Side-chain changes in a nanobody against RraB

The starting design was a nanobody (VHH) of 126 residues, modelled against the ribonuclease E inhibitor RraB from an unclassified Nocardioides. Its CDR3 loop lay across strands of the target, while its framework met a neighbouring loop. All structures here, and all gains, losses and ties, were calculated, not measured.

Target sequence: MPIERPRPPQRPFDTGHAGDDEQLTQMSEQRHLVTPRRWTHFLFFPDEAVAHAVGAERGVEWQIDVLATPDSSGWTLQLTRDAVQVSALAVKQARADFTVLAQSRGGEYDGWRAWL

Starting nanobody: EVQLLESGGGLVQAGDSLRLSCAASGRTSSINAMGWFRQAPGKEREFVAAIKLSDGKTYYADSVKGRFTISRDNAKNTVYLQMNSLKPEDTAIYYCAAHPGYTRHAVFIPDNYDYWGQGTQVTVSS

In silico complex, binder last:
């Protein structure tokens, strides 16, 4: 195989969430969807105890970090897994799961990041 | 492929003002938020302020609220940090940062920012 060759254009994603589609498109253009990534999800809760409780429920599967927001508006719960193959299907499922989880406890799902 | 260039740092007295600038160049269409972080000797890098480019909403750490104002020049891909009533505790290297993500509250997290400037020193003497 050639060491360098043009990557074909990726088709737009259609997960049902425009922001996720754009982030997936950007990752695809940078070839970040072809290798495993560290994948972090952000949930926001006004109540510290709730953030810790939700984190504890997911601590078997996810690395958990709970951080006060610097503006004192609440608490960010970060759920991180390493070596994840990030895909449109995985992103769509994660948004559905974490949105329900956050909203059932008075919080919000703030989206995700993937990196090395 | 985004470059950030800070300017405006310096040595001032307590109570003075400074205005920092951060100019973004390169592939700036991928940026959804810009912000400022600072790091004092022996301390962790901490959030100062951010602005979302889509709607102009601003965010401030409690320690700077009421004293610092972040703003942007839409035509020039430049954000500013107006720092009033400076205190010795504000002494730090100030870093401009930019990220492409869609986060309401993740603007506070340094790891969410893909692009960073080299930093500009602000020193406030008592």
């Amino acid at each position: 195989m050639p060491i360098e060759r043009p990557r074909p254009p990726q088709r737009p994603f259609d997960t049902g969430h425009a922001g996720d589609d754009e982030q997936l498109t950007q990752m695809s253009e940078q070839r970040h969807l072809v290798t495993p990534r560290r994948w972090t999800h952000f949930l926001f809760f006004p109540d510290e105890a709730v953030a810790h409780a939700v984190g504890a429920e997911r601590g078997v599967e996810w690395q958990i970090d709970v951080l006060a927001t610097p503006d004192s508006s609440g608490w960010t719960l970060q759920l991180t897994r390493d070596a994840v193959q990030v895909s449109a299907l995985a992103v769509k499922q994660a948004r559905a799961d974490f949105t329900v989880l956050a909203q059932s406890r008075g919080g919000e799902y703030d989206g995700w990041r993937a990196w090395l | 492929e985004v470059q950030l260039l800070e300017s405006g740092g310096g040595l001032v007295q307590a109570g003075d003002s400074l205005r920092l600038s951060c100019a973004a160049s390169g592939r700036t269409s991928s940026i959804n938020a810009m912000g400022w972080f600072r790091q004092a000797p022996g301390k962790e890098r901490e959030f100062v302020a951010a602005i979302k480019l889509s709607d102009g909403k601003t965010y401030y750490a409690d320690s700077v609220k009421g004293r610092f104002t972040i703003s942007r020049d839409n035509a020039k891909n430049t954000v500013y940090l107006q720092m009033n009533s400076l205190k010795p505790e504000d002494t730090a290297i100030y870093y401009c940062a930019a990220h492409p993500g869609y986060t309401r509250h993740a603007v506070f997290i340094p790891d969410n920012y893909d692009y960073w400037g080299q930093g500009t020193q602000v020193t406030v003497s008592s």

Residues are numbered sequentially along each chain, not by an antibody scheme. The binder's F47, D62, K65 and F108 gathered around the target's T69 to S72 loop. Other CDR3 residues reached the target's F42, F44, E108, D110, R113 and W115 on the strands, and G19 in a helix. Each mutant carried a change in the binder and was compared with the template, meaning the best design up to that point.

In silico, F108N lowered affinity sharply. The binder's phenylalanine had rested against the target's T69, P70 and D71, and with asparagine no reliable pose was found. A small polar amide probably could not replace a broad ring lying against proline and threonine.

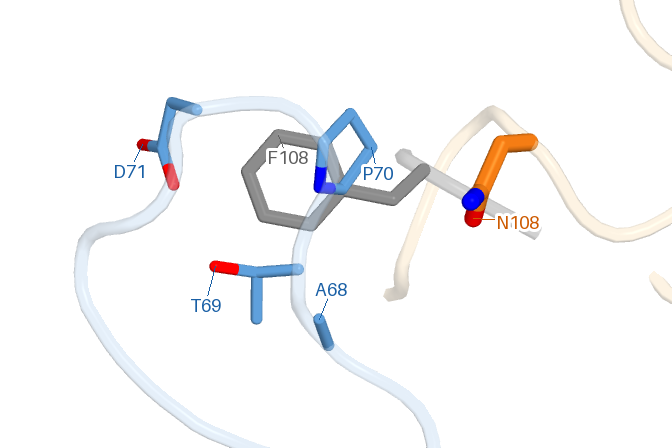
F108N beside the target's A68, T69, P70 and D71, with the old side chain gray, the new one orange and target residues blue. Dashes in these pictures mark polar contacts in a single prediction; only those that persist from model to model count as bonds in the text.

The R27S mutant was predicted to bind about as well as the template. Neither arginine nor serine at this CDR1 position kept up any contact with the target, so there was apparently little to lose. The template kept R27.

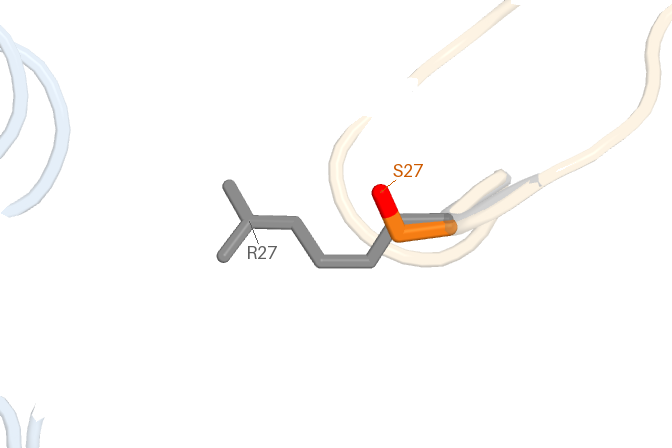
R27S, with the old binder laid onto the new pose and no target residue near enough to draw.

Carrying F108I, the binder formed a far weaker predicted interaction and had no dependable pose. Isoleucine is hydrophobic, but it is branched and shorter than phenylalanine. Greasiness alone therefore seemed insufficient against the target's T69, P70 and D71.

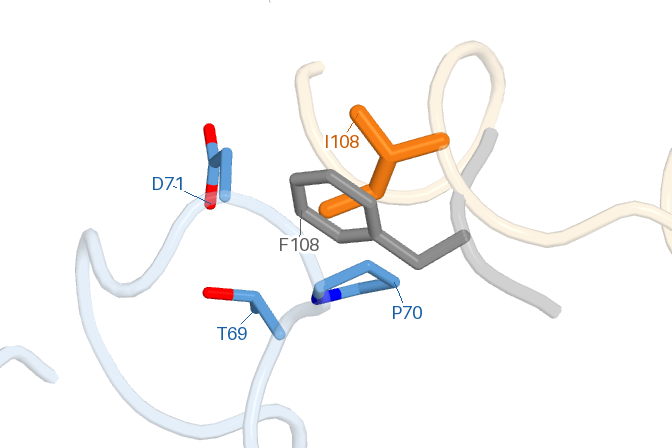
F108I beside the target's T69, P70 and D71.

When N112P was applied, computed binding went down. The asparagine in CDR3 had touched the target's F42 and R113 and hydrogen bonded to R113 through its backbone. Proline kept only the packing on R113, and the binder's D114 also lost its salt bridge to that arginine. Proline has no backbone NH and restricts the chain, which may have unsettled this stretch.

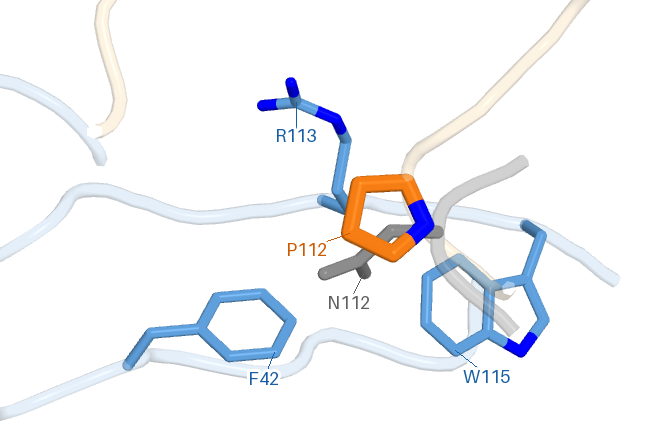
N112P beside the target's F42, R113 and W115.

The H105F variant was expected to bind about as strongly as the template, and was not kept. Histidine had sat against the target's F44 and D110, with a hydrogen bond to D110. Phenylalanine kept that packing and reached the target's E108, while the backbone at binder positions 105 and 106 bonded to D110. Either ring seemed to serve.

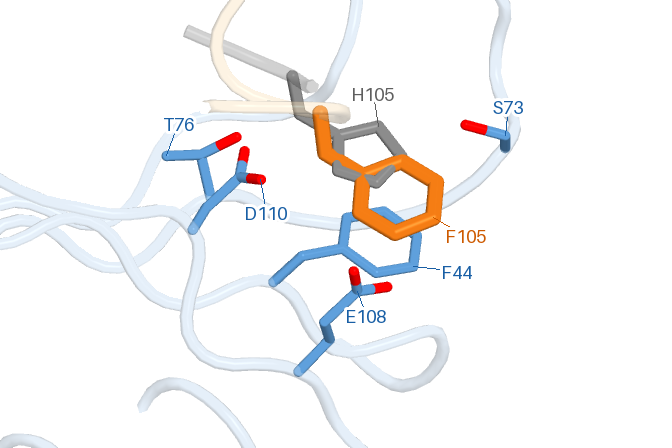
H105F among the target's F44, S73, T76, E108 and D110.

In silico, I109K cut affinity severely, leaving no trustworthy pose. The CDR3 isoleucine had only grazed the target's L67 and Q78, so lost contacts hardly explained the size of the drop. Lysine may have put a charge where water could not easily reach it, or disturbed the shape of the loop.

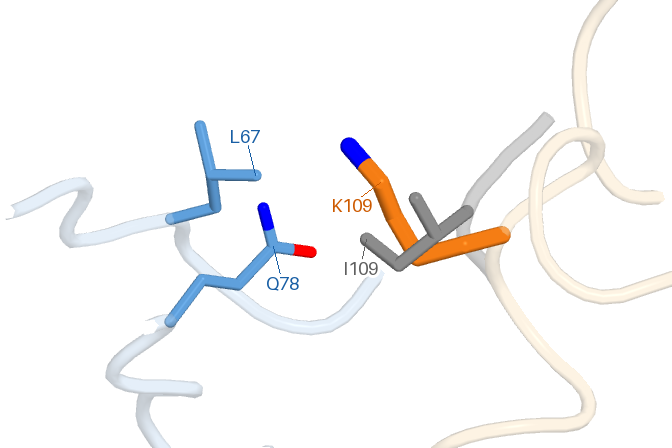
I109K near the target's L67 and Q78.

The binder with D111Y was a predicted match for the template, which kept its aspartate. That CDR3 residue had leaned on the target's W115, whereas tyrosine only brushed R113 and W115. Offering an aromatic ring to a nearby tryptophan did not produce close packing.

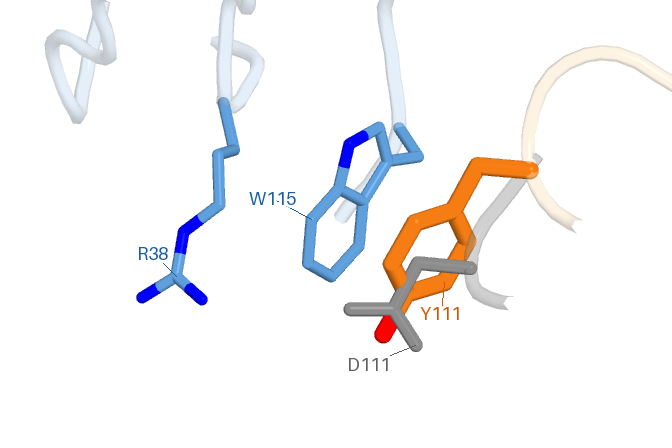
D111Y near the target's R38 and W115.

Carrying A106L, the binder made a modelled interaction about equal to the template's. Alanine had contacted the target's F42, and leucine touched both F42 and D110. There seemed to be room for more bulk but no reward for it, so alanine stayed.

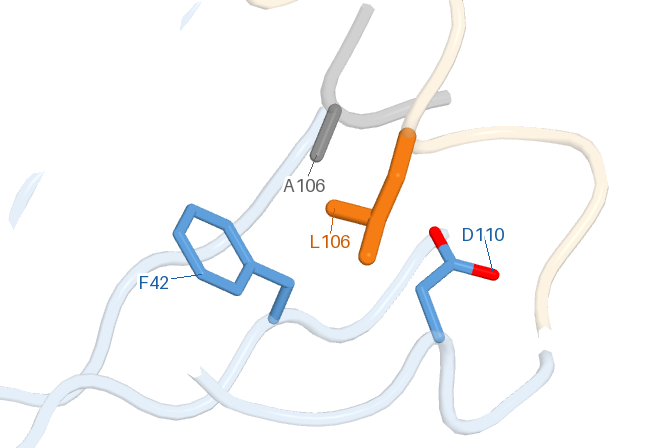
A106L beside the target's F42 and D110.

With Y102W applied, predicted binding stayed flat. The CDR3 tyrosine had lain against the target's G19. Tryptophan added packing on the target's H17 and a hydrogen bond to the G19 backbone, but these extra contacts brought no clear benefit, and tyrosine remained.

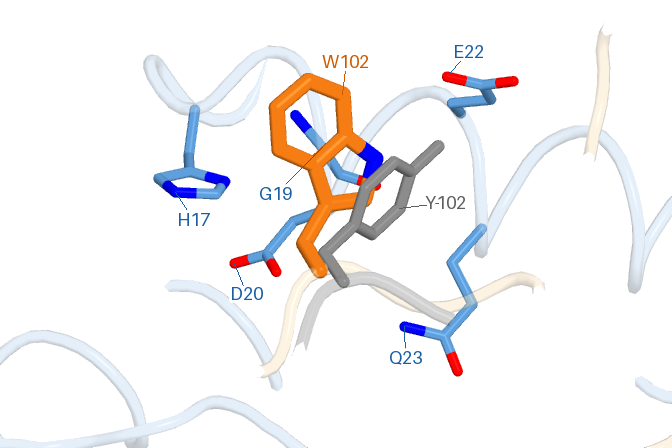
Y102W among the target's H17, G19, D20, E22 and Q23.

The F108H variant was computed to bind far less strongly than the template, with no convincing pose. Histidine is flat and aromatic, but smaller and more polar than phenylalanine. Together with asparagine and isoleucine, it suggested that the target's T69 to D71 stretch needed size, flatness and nonpolar character at once.

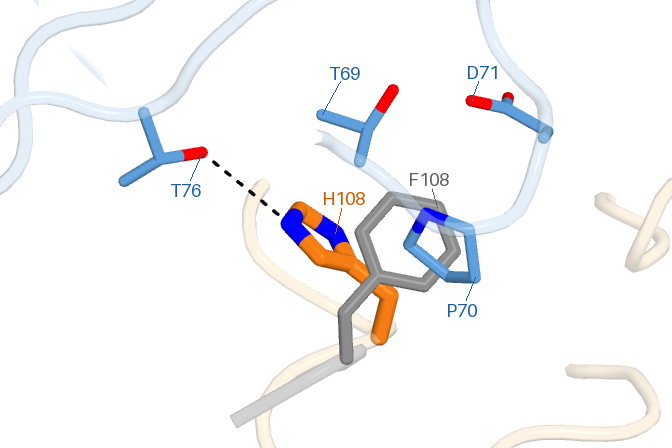
F108H beside the target's T69, P70, D71 and T76.

In silico, R104N raised affinity, and this mutant became the template. Arginine had formed a salt bridge with the target's E108. Asparagine hydrogen bonded to E108 instead, and its backbone bonded to the target's D110. The binder's T103 and H105 gained hydrogen bonds to D110 and E108 respectively, and its R27 gained a salt bridge to the target's E29. The shorter side chain plausibly let CDR3 settle against the acidic strand, where a network of bonds outweighed the original charge pair.

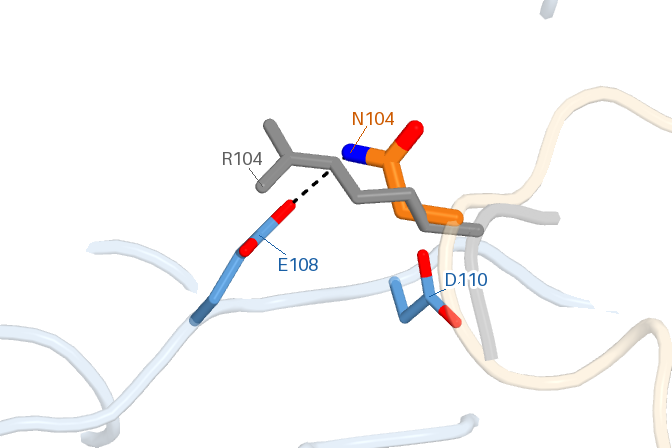
R104N beside the target's E108 and D110.

The binder with H105A was a weaker predicted hit than this template, and was set aside. Alanine still touched the target's F44 and D110 and kept a backbone bond to D110, but histidine's bond to E108 disappeared. The binder's N104 lost its bonds to E108 and D110, and A106 lost its bond to D110, although K65 gained packing on the target's D71. Since phenylalanine had been tolerated on the earlier template, the bulk of a ring probably helped hold these neighbours in place.

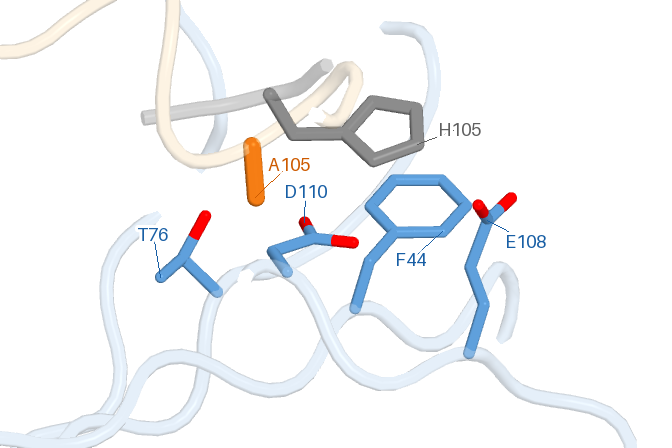
H105A among the target's F44, T76, E108 and D110.

Carrying T103Q, the binder formed a much stronger predicted interaction and became the new template. Threonine had hydrogen bonded to the target's D110. The longer glutamine lay against the target's F42 and D110 and bonded to the backbone of D110 and W112. An amide can both donate and accept hydrogen bonds, which suits exposed strand backbone.

The pose also shifted. The binder's F108 left the target's D71 and met L67 and T76, and its I109 settled onto L67. The salt bridge from binder R27 to target E29 was lost, as was the bond from binder N104 to target E108. The gain probably reflected both the glutamine's own bonds and this repacking.

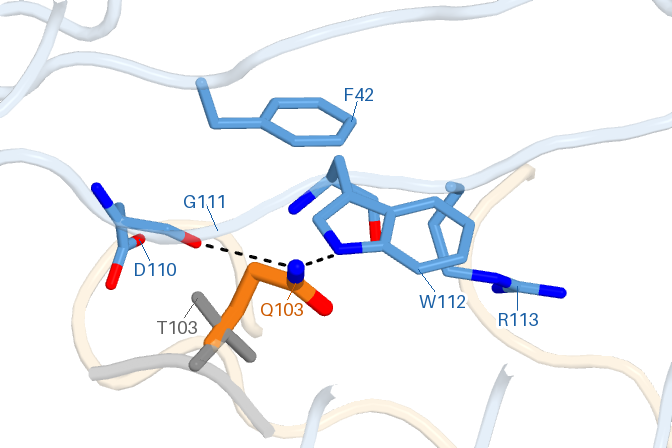
T103Q among the target's F42, D110, G111, W112 and R113.

When G101Q was applied, modelled binding fell, so glycine stayed. It had scarcely touched the target's R113, whereas glutamine pressed on Q23 and R113. The binder's Q103 lost its bond to the target's W112 backbone, and F108 moved from L67 and T76 back to D71, while N104 regained its bond to E108. The added side chain seemed to undo part of the fit that had come with T103Q.

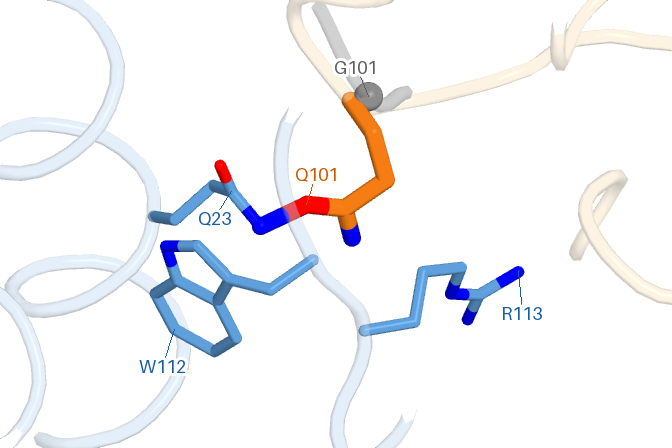
G101Q beside the target's Q23, W112 and R113.

The Y59M variant was predicted to bind more strongly than the template, and replaced it. This CDR2 tyrosine had made no lasting contact with the target, but methionine packed against P70 and D71. Its flexible, nonpolar side chain could presumably fit around the proline where the rigid ring had not.

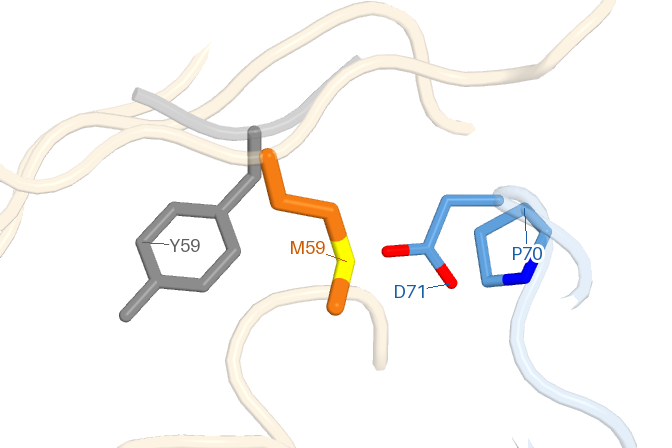
Y59M beside the target's P70 and D71.

In silico, P100S left affinity about where it was, and proline was retained. The CDR3 proline had rested on the target's R113. Serine made only glancing contact, but the binder's Q103 picked up packing on that arginine, perhaps making up the difference.

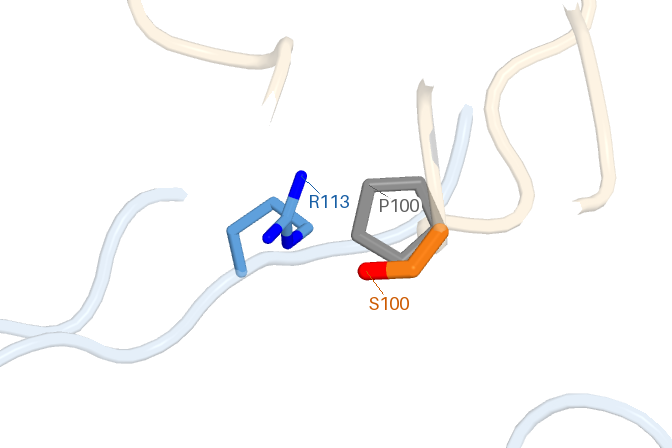
P100S beside the target's R113.

The best design overall carried R104N, T103Q and Y59M. It was predicted to bind far better than the starting nanobody, with a confidently modelled interface.

Final nanobody: EVQLLESGGGLVQAGDSLRLSCAASGRTSSINAMGWFRQAPGKEREFVAAIKLSDGKTMYADSVKGRFTISRDNAKNTVYLQMNSLKPEDTAIYYCAAHPGYQNHAVFIPDNYDYWGQGTQVTVSS

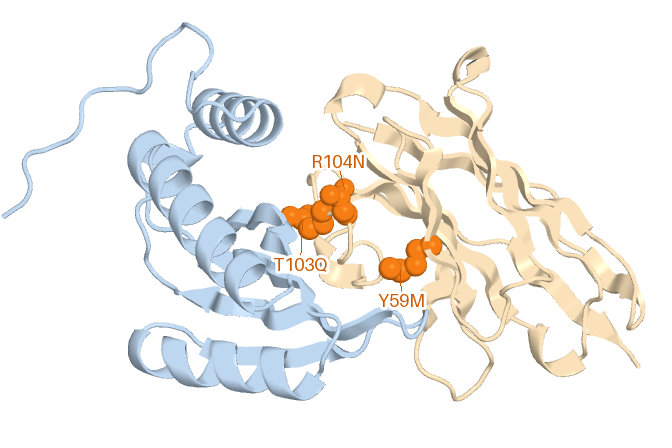
The whole final complex, with the target pale blue, the binder pale orange and the side chains that differ from the start as orange spheres.

Against this target, the predictions favored nonpolar cover for the region around L67 and P70. Phenylalanine at binder position 108 lay on the target's L67, T69, P70 and T76, supported by isoleucine at 109 and methionine at 59. The binder's F47 and D62 also held the P70 loop in the final model, though neither was varied.

Along the target strand from E108 to R113, the predictions favored neutral hydrogen bonding: glutamine at binder position 103 to reach the backbone, asparagine at 104 facing the acidic residues, and a ring at 105 over the target's F44. The binder's N112 and D114 held the target's R113 through a backbone bond and a salt bridge.

The predictions disfavored smaller or more polar replacements at binder position 108, lysine at 109, proline at 112, alanine at 105 and glutamine in place of G101. Larger side chains at 102, 106 and 111 brought no computed gain. New contacts seemed to help most when they preserved or improved the fit of the rest of CDR3.